# Swapping side chains on a minibinder for a phage integrase

The starting design is an 89-residue helical minibinder that rests its first two helices, and the loop between them, against a phage integrase family protein from Bacillota. All structures and outcomes here come from a predictive model rather than measurement, so real binding may differ.

Target: MHAGTLNDFQNHLLGRGLAPATAGVYLGHVRRFLAWVEGTHGEADVAAVTSLDVADYRRHLLKDRKPATVNNALDALSSFFAWAKDAGLVQADPTDGVRRAQEERGAPRWLTRREVGALVRAVQKHGSKRDQALVTLLLHTGLRVSEAVGLKTQDAVIRERSGHVIVRRGKGEKYREVPLNVTARKALQDWLAAHPGGPWLFPGRGEAPLTRWAAEKMFAKLGRLAGVEVTPHKLRHTFCKMLVDAGESLDRVAVLAGHANLNTTARYTRPGVQDLERAVEKLAWE

Starting binder: NLKEIIEDFFDELQDLIEEFEDEIDDALFFIFMLEIEQIQKKYKGNEKKIIKKLIKVTKKAIKETEKYPGKFPRLFKKFLKKLEKELKK

Co-folded model of the target and the binder:
């Protein structure tokens, strides 16, 4: 049963230009996974594999293996099940939603300045103007990806020497204004000049906004091209880290990241709008 | 050791943030991680002082986490217990 399927997968990988040694590594990971499923459940029907099976395998490997090794196995499984879905062998990809293991204890949770530069160059070279504006907005405002893709064109208020975006949390119940520095204003102005029309600042297909999932896929692709691991949470953490490195207080950074400062009773004052604008201008590119 | 206690906490906290995504105000947790890093840098070389400062800020943070899903205050209390044990060594 599996031998024919694995041979077809191997031919798929080689047809996509993977080196034979690399394809062999992928096959090894898939083979070991299917053997583990068979040993655990008594059979290894590819069509019956669930996301819980993949998550359990991830947990199983982590007992004895480095996160990098576990992630290599998960990458191979993701490649296999994406192919299997396209080939009609499975109805859904069971690896969707299975998180990668942390590759290094104490690994950086933000991008370095060099890595930010590499990401920016990658989006300039390989991304659309929409993608460029989105990456620039996230780096200079610290918005969640879900917040950014939910912005409408009217939520971006840009003036000659100031600007902000209006962020509505989920159901429109929570509201904040996030200041835009000169870099973010310029990127949004350039994008708005090319904007195809419609209500969403970052449109996707049809009249729908860009989905969070599509944005995350774009970040992963750009990260691969830049040689940098990029996730939505890493971008937010990078924004916070850059402000702290620029000398901003943790209270001010918390407000900018969308958290109300609940400990302002005696020792701190709430930042004013001009203080927040001045803070994000420290991150502007020259 | 202290570095390992902090790294385990950061890893577990990052996993919780990703699990709950848009359901939580995640900025609190990024700020707390940065605060821990600042304490480590400021008092580098004086591990007992670092631990004492971390205990203080963690106790304060626990109160703030109580409005979040129960996994958050449990994680912070677990971290606090490990810090208190390490201080007694």

Helix 1 runs past the target's R105, R109 and H233. The binder's acidic E21, D22, D25 and D26 pair with target arginines R144, R212 and R236, while helix 2 lays hydrophobic side chains against target H237, C240, L250 and their neighbours. Each variant is built on the best design so far, called the parent, and its swaps are kept only if it improves on that parent.

Variant 1. Will the target be bound less tightly after Q14E and D26E? Prediction: yes, less tightly. In the parent, Q14 grazes target H233, and D26, at the start of helix 2, forms salt bridges with target R144 and R236. The variant cannot be placed reliably. Glutamate's extra length may misalign those bridges, though either swap could be responsible.

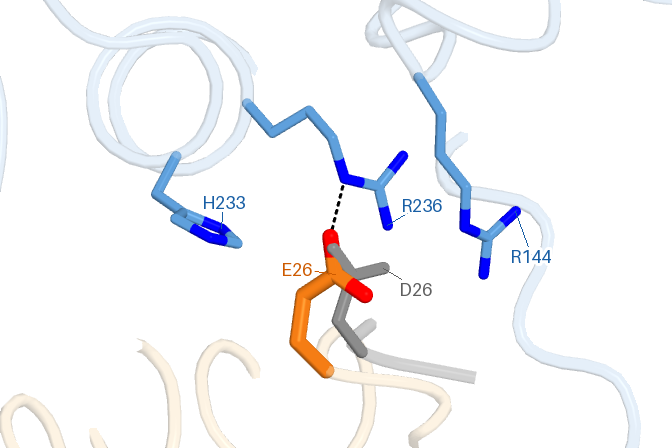
D26E near target R144, H233 and R236, with the old side chain gray, the new one orange and target residues blue. Only one of the repeated predictions is pictured each time, with dashes for its possible hydrogen bonds; the description keeps to bonds found in a majority of the models.

Variant 2. In what direction, if any, would K3M and F30I move binding? Prediction: sharply upward, making this the new parent. Position 3 has no lasting contact either way. On helix 2, F30 lies against target H233, R236 and H237, whereas I30 trades H233 for C240. Binder L34 also gains target W110. The compact, branched isoleucine probably fits better than the ring, although it is not tested alone.

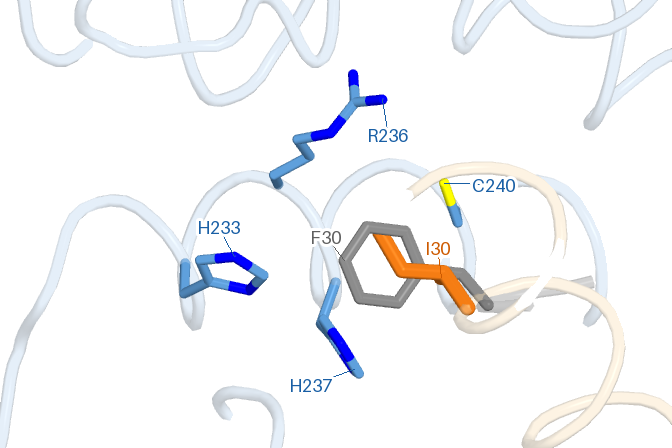
F30I among target H233, R236, H237 and C240.

Variant 3. How does the variant with D8K and I30V bind compared with the parent? Prediction: more weakly. Reversing the charge at position 8 on helix 1 removes a salt bridge to target R105. Valine, a carbon smaller than isoleucine, keeps target H237 and C240 but no longer reaches R236. Both losses plausibly matter.

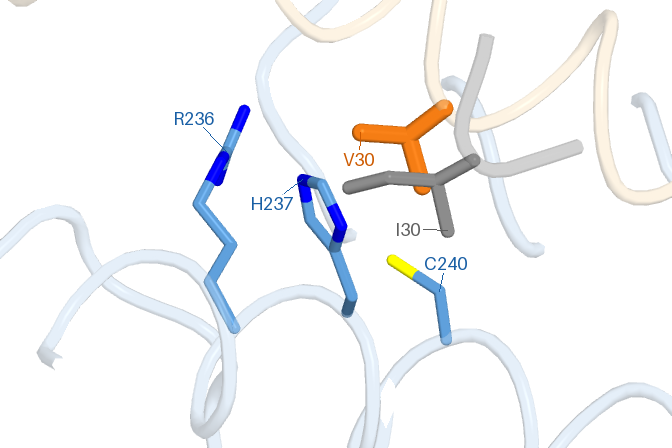
I30V beside target R236, H237 and C240.

Variant 4. Will I24Y and K71E loosen binding? Prediction: yes, they loosen it. In the loop, I24 skims target R169, and Y24 only skims target R144. Position 71, on helix 4, holds no contact before or after. The binder shifts and its L34 leaves target W110, but the swapped residues' own contacts do not explain why.

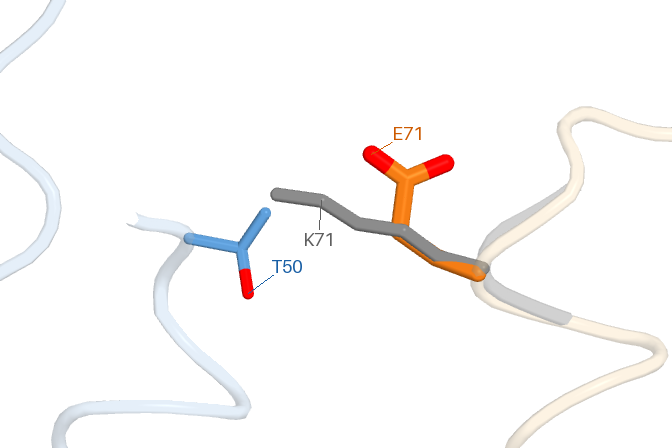
K71E and target T50, with the parent overlaid on the new pose.

Variant 5. Which way, if any, would E21Q and L34V move binding? Prediction: steeply downward. The loop's salt bridge to target R212 becomes a hydrogen bond from neutral Q21. On helix 2, L34 touches target W110, C240 and K241, while V34 meets only target V244. Lost charge pairing and reduced hydrophobic coverage may both contribute.

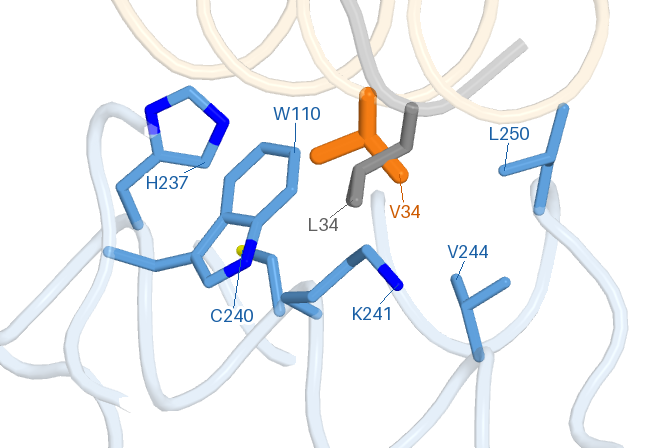
L34V with target W110, H237, C240, K241, V244 and L250.

Variant 6. How does binding with E4V and E18T compare with the parent's? Prediction: it is about the same, so the parent stays. These helix 1 swaps remove E4's salt bridge to target R105 and E18's faint contact with target H233. Neither interaction seems essential here.

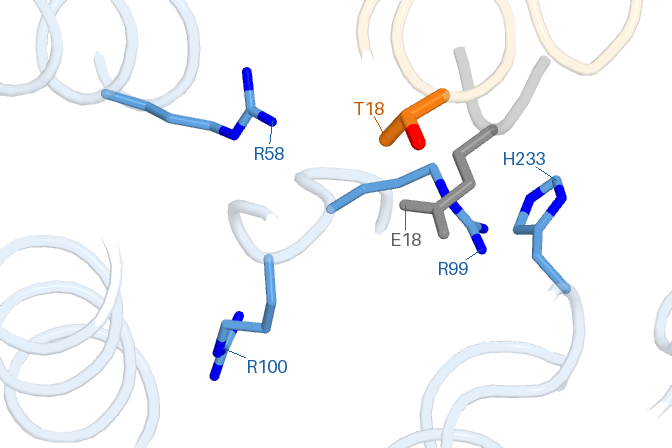
E18T with target R58, R99, R100 and H233.

Variant 7. Will the target be held less tightly after E4N and E7A? Prediction: no, more tightly, and this becomes the parent. N4 replaces the salt bridge to target R105 with a hydrogen bond and close packing, and position 7 moves from target G106 to R105. Binder D11 gains hydrogen bonds to target Q102 and the G106 backbone, and binder D22 gains a backbone hydrogen bond with target R169. Shorter side chains may let helix 1 settle more snugly.

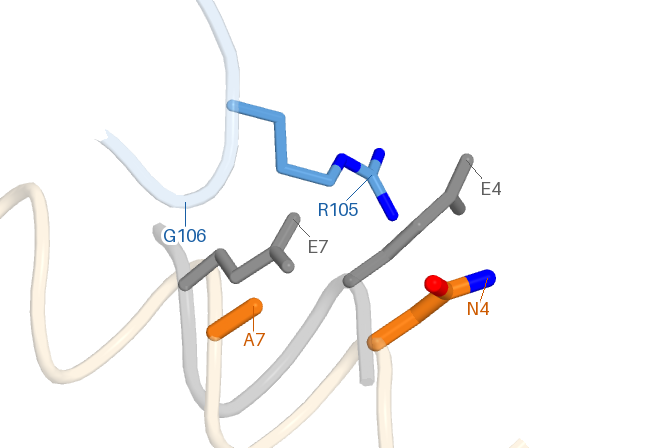
E7A and E4N beside target R105 and G106.

Variant 8. In what direction, if any, would F10Y and E35H shift binding? Prediction: downward. On helix 1, F10 rests on target R109, which Y10 only brushes. On helix 2, H35 meets target L250 as E35 does. Binder D11 loses its hydrogen bonds to target Q102 and G106, suggesting a disturbance along helix 1.

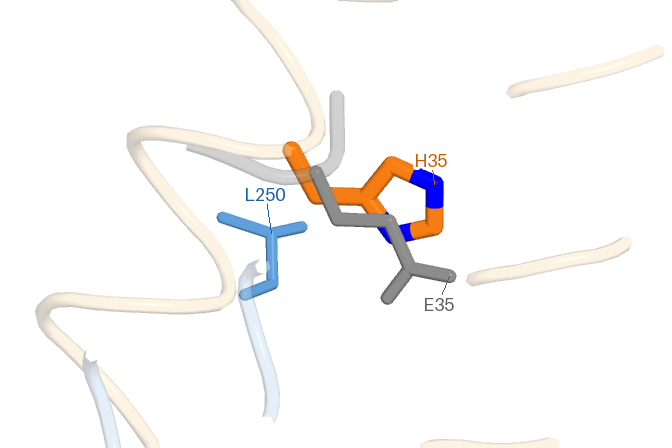
E35H beside target L250.

Variant 9. How does F10Y paired with K52R bind relative to the parent? Prediction: more weakly. This time Y10 stays against target R109, and position 52, on helix 3, has no stable contact either way. Binder D11 again loses target Q102 and G106, now pairing with target R109. The repeated loss points toward tyrosine's added hydroxyl, without isolating it.

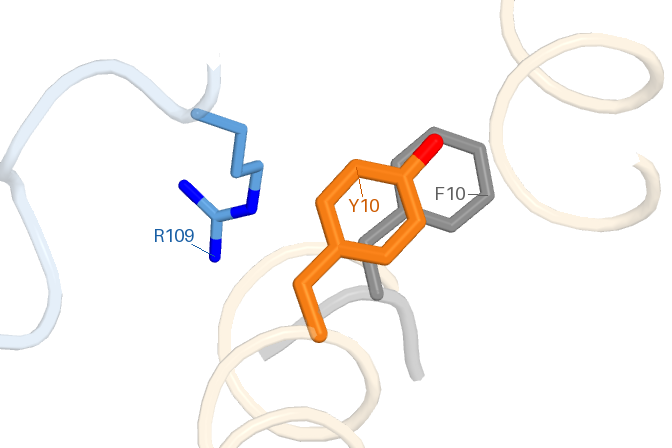
F10Y beside target R109.

Variant 10. Will Q14E and M33Q weaken binding? Prediction: no, it is about equally tight, and the parent stays. On helix 1, position 14 exchanges a hydrogen bond to target H237 for one to H233, and also meets target R109. On helix 2, Q33 hydrogen-bonds to that arginine where M33 leans on it. These polar contacts may offset losses elsewhere, including binder D22's bond to target S146.

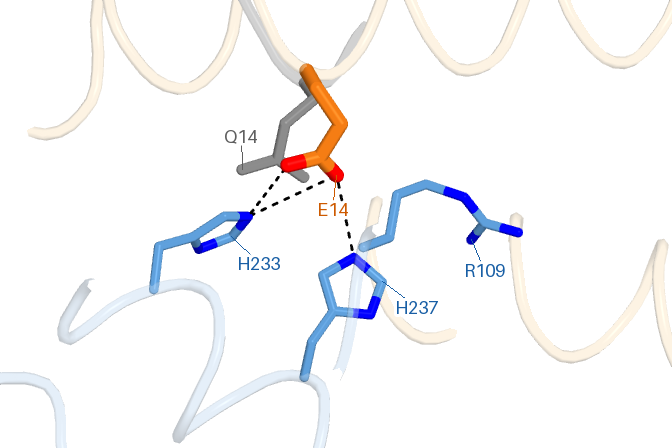
Q14E with target R109, H233 and H237.

Variant 11. Which way, if any, would A7K and E18W push binding? Prediction: downward. A7 nestles against target R105, whereas K7 merely grazes target G106. W18 gives up E18's contact with target H233 and finds no replacement. A long, positive lysine may sit poorly near an arginine, and binder D15 also loses its salt bridge to target R99.

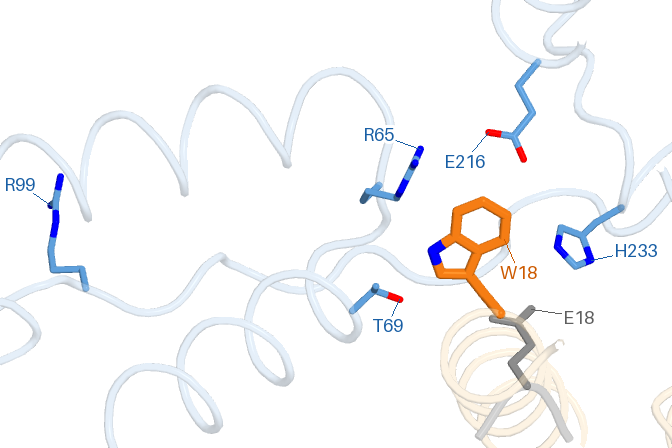
E18W with target R65, T69, R99, E216 and H233.

Variant 12. How does Q14E with K53E bind compared with the parent? Prediction: more weakly. E14 keeps the hydrogen bond to target H237 and adds target H233 and R109, while position 53 on helix 3 has no lasting contact in either form. Binder A7, D11 and D15 lose target R105, Q102 and R99, respectively, which may outweigh the local gains.

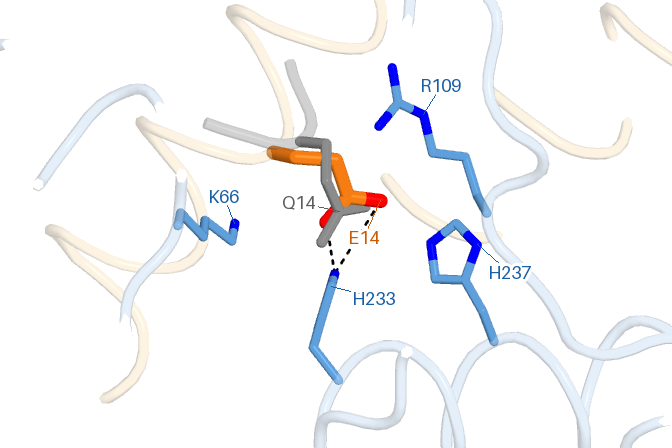
Q14E with target K66, R109, H233 and H237.

Variant 13. Will the target be bound less tightly after I31M and K67D? Prediction: yes, far less tightly. I31, on helix 2, fits against the target's hydrophobic L250, V253 and A254. M31 holds none of them, and the binder shifts. On helix 3, D67 loses only a glancing contact with target N261, so the missing hydrophobic anchor is the likelier cause.

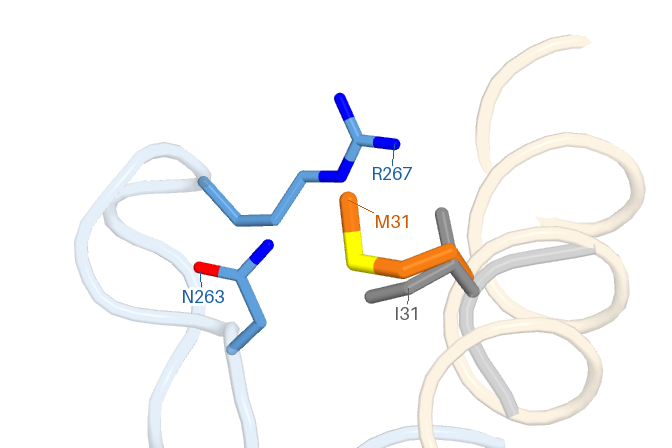
I31M with target N263 and R267, the parent overlaid on the new pose.

Variant 14. In what direction, if any, would D22S and A27G move binding? Prediction: sharply downward. Loop residue D22 bonds with target S146, R169 and R212, but serine retains just a light touch on R212. A27's packing against target A257 and H259 gives way to marginal contacts. Glycine removes a methyl group and may also loosen the start of helix 2.

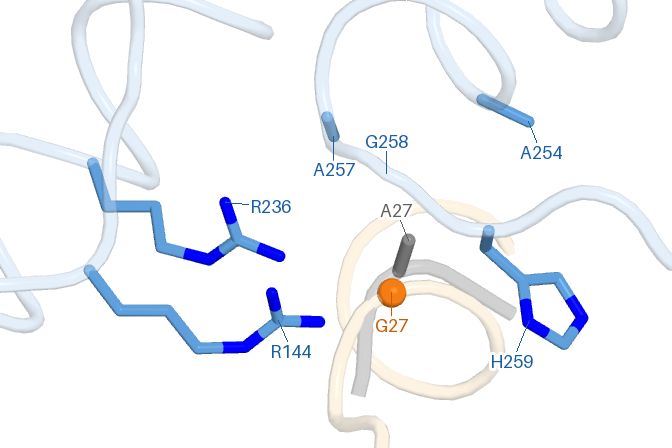
A27G with target R144, R236, A254, A257, G258 and H259.

Variant 15. How does binding with I24F and I30L compare with the parent's? Prediction: it is much weaker. F24 loses I24's backbone hydrogen bond with target R169, and L30 keeps target R236 and H237 but misses C240. Leucine matches isoleucine in size, so branching may matter here, although the bulkier loop residue could be equally responsible.

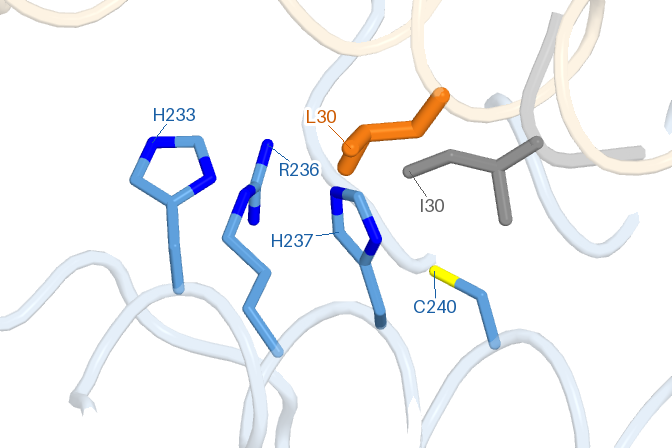
I30L among target H233, R236, H237 and C240.

Variant 16. Will D11L and D26N loosen binding? Prediction: yes, greatly. No reliable placement emerges for this variant. Leucine's side chain cannot make D11's hydrogen bonds to target Q102, G106 and A107, and asparagine lacks the charge D26 offers target R144 and R236. Either loss could unseat the binder.

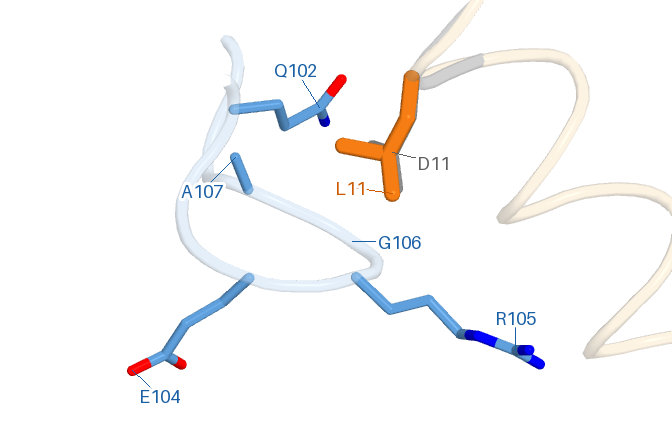
D11L overlaid on the parent's pose, with target Q102, E104, R105, G106 and A107.

Variant 17. Which way, if any, would E18F and D22Y move binding? Prediction: steeply downward. F18 loses touch with target H233. Y22 lies against target R212 and hydrogen-bonds to target E216, but forfeits the salt bridge and the bonds to target S146 and R169. As with serine, losing the short acid seems costly.

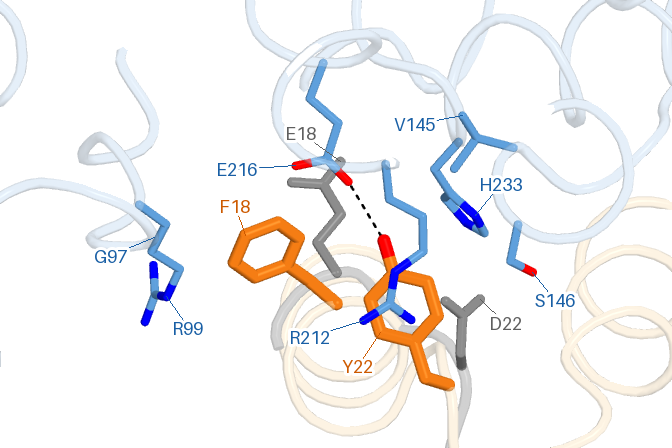
D22Y and E18F with target G97, R99, V145, S146, R212, E216 and H233.

The best design overall is variant 7, which carries K3M, E4N, E7A and F30I. It is predicted to bind far better than the start, and its interface is modelled with confidence.

Final binder: NLMNIIADFFDELQDLIEEFEDEIDDALFIIFMLEIEQIQKKYKGNEKKIIKKLIKVTKKAIKETEKYPGKFPRLFKKFLKKLEKELKK

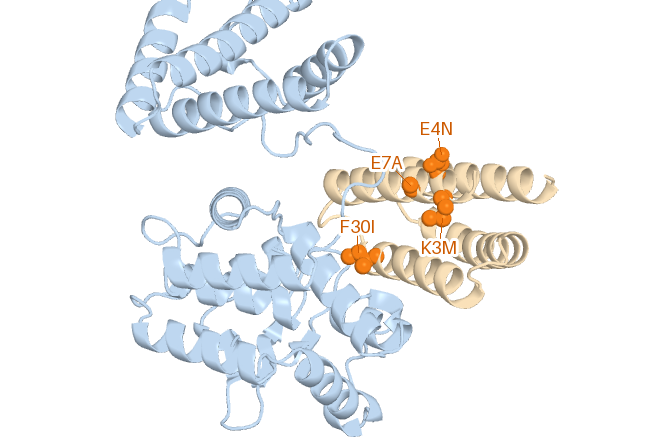
The final complex, with the target pale blue, the binder pale orange and side chains that differ from the start as orange spheres.

Because every variant combines two swaps, preferences at single positions remain inferences. Against this arginine-rich site, the predictions favor acids in and around the binder's loop: E21 and D22 for target R212, D25 for target R144, and D26 for target R144 and R236. On helix 2, they favor closely fitted hydrophobic side chains, with small A27 against target A257, I30 and L34 around target C240, and I31 on target L250, V253 and A254. On helix 1, they favor compact N4 and A7 plus acidic D8 around target R105, F10 against target R109, and D11 bonding to target Q102 and the nearby backbone.

The predictions disfavor lysine near target R105, aromatic rings at binder positions 18, 22, 24 and 30, tyrosine at 10, replacing the aspartates at 11, 22 or 26, and trimming or reshaping the final design's hydrophobic anchors.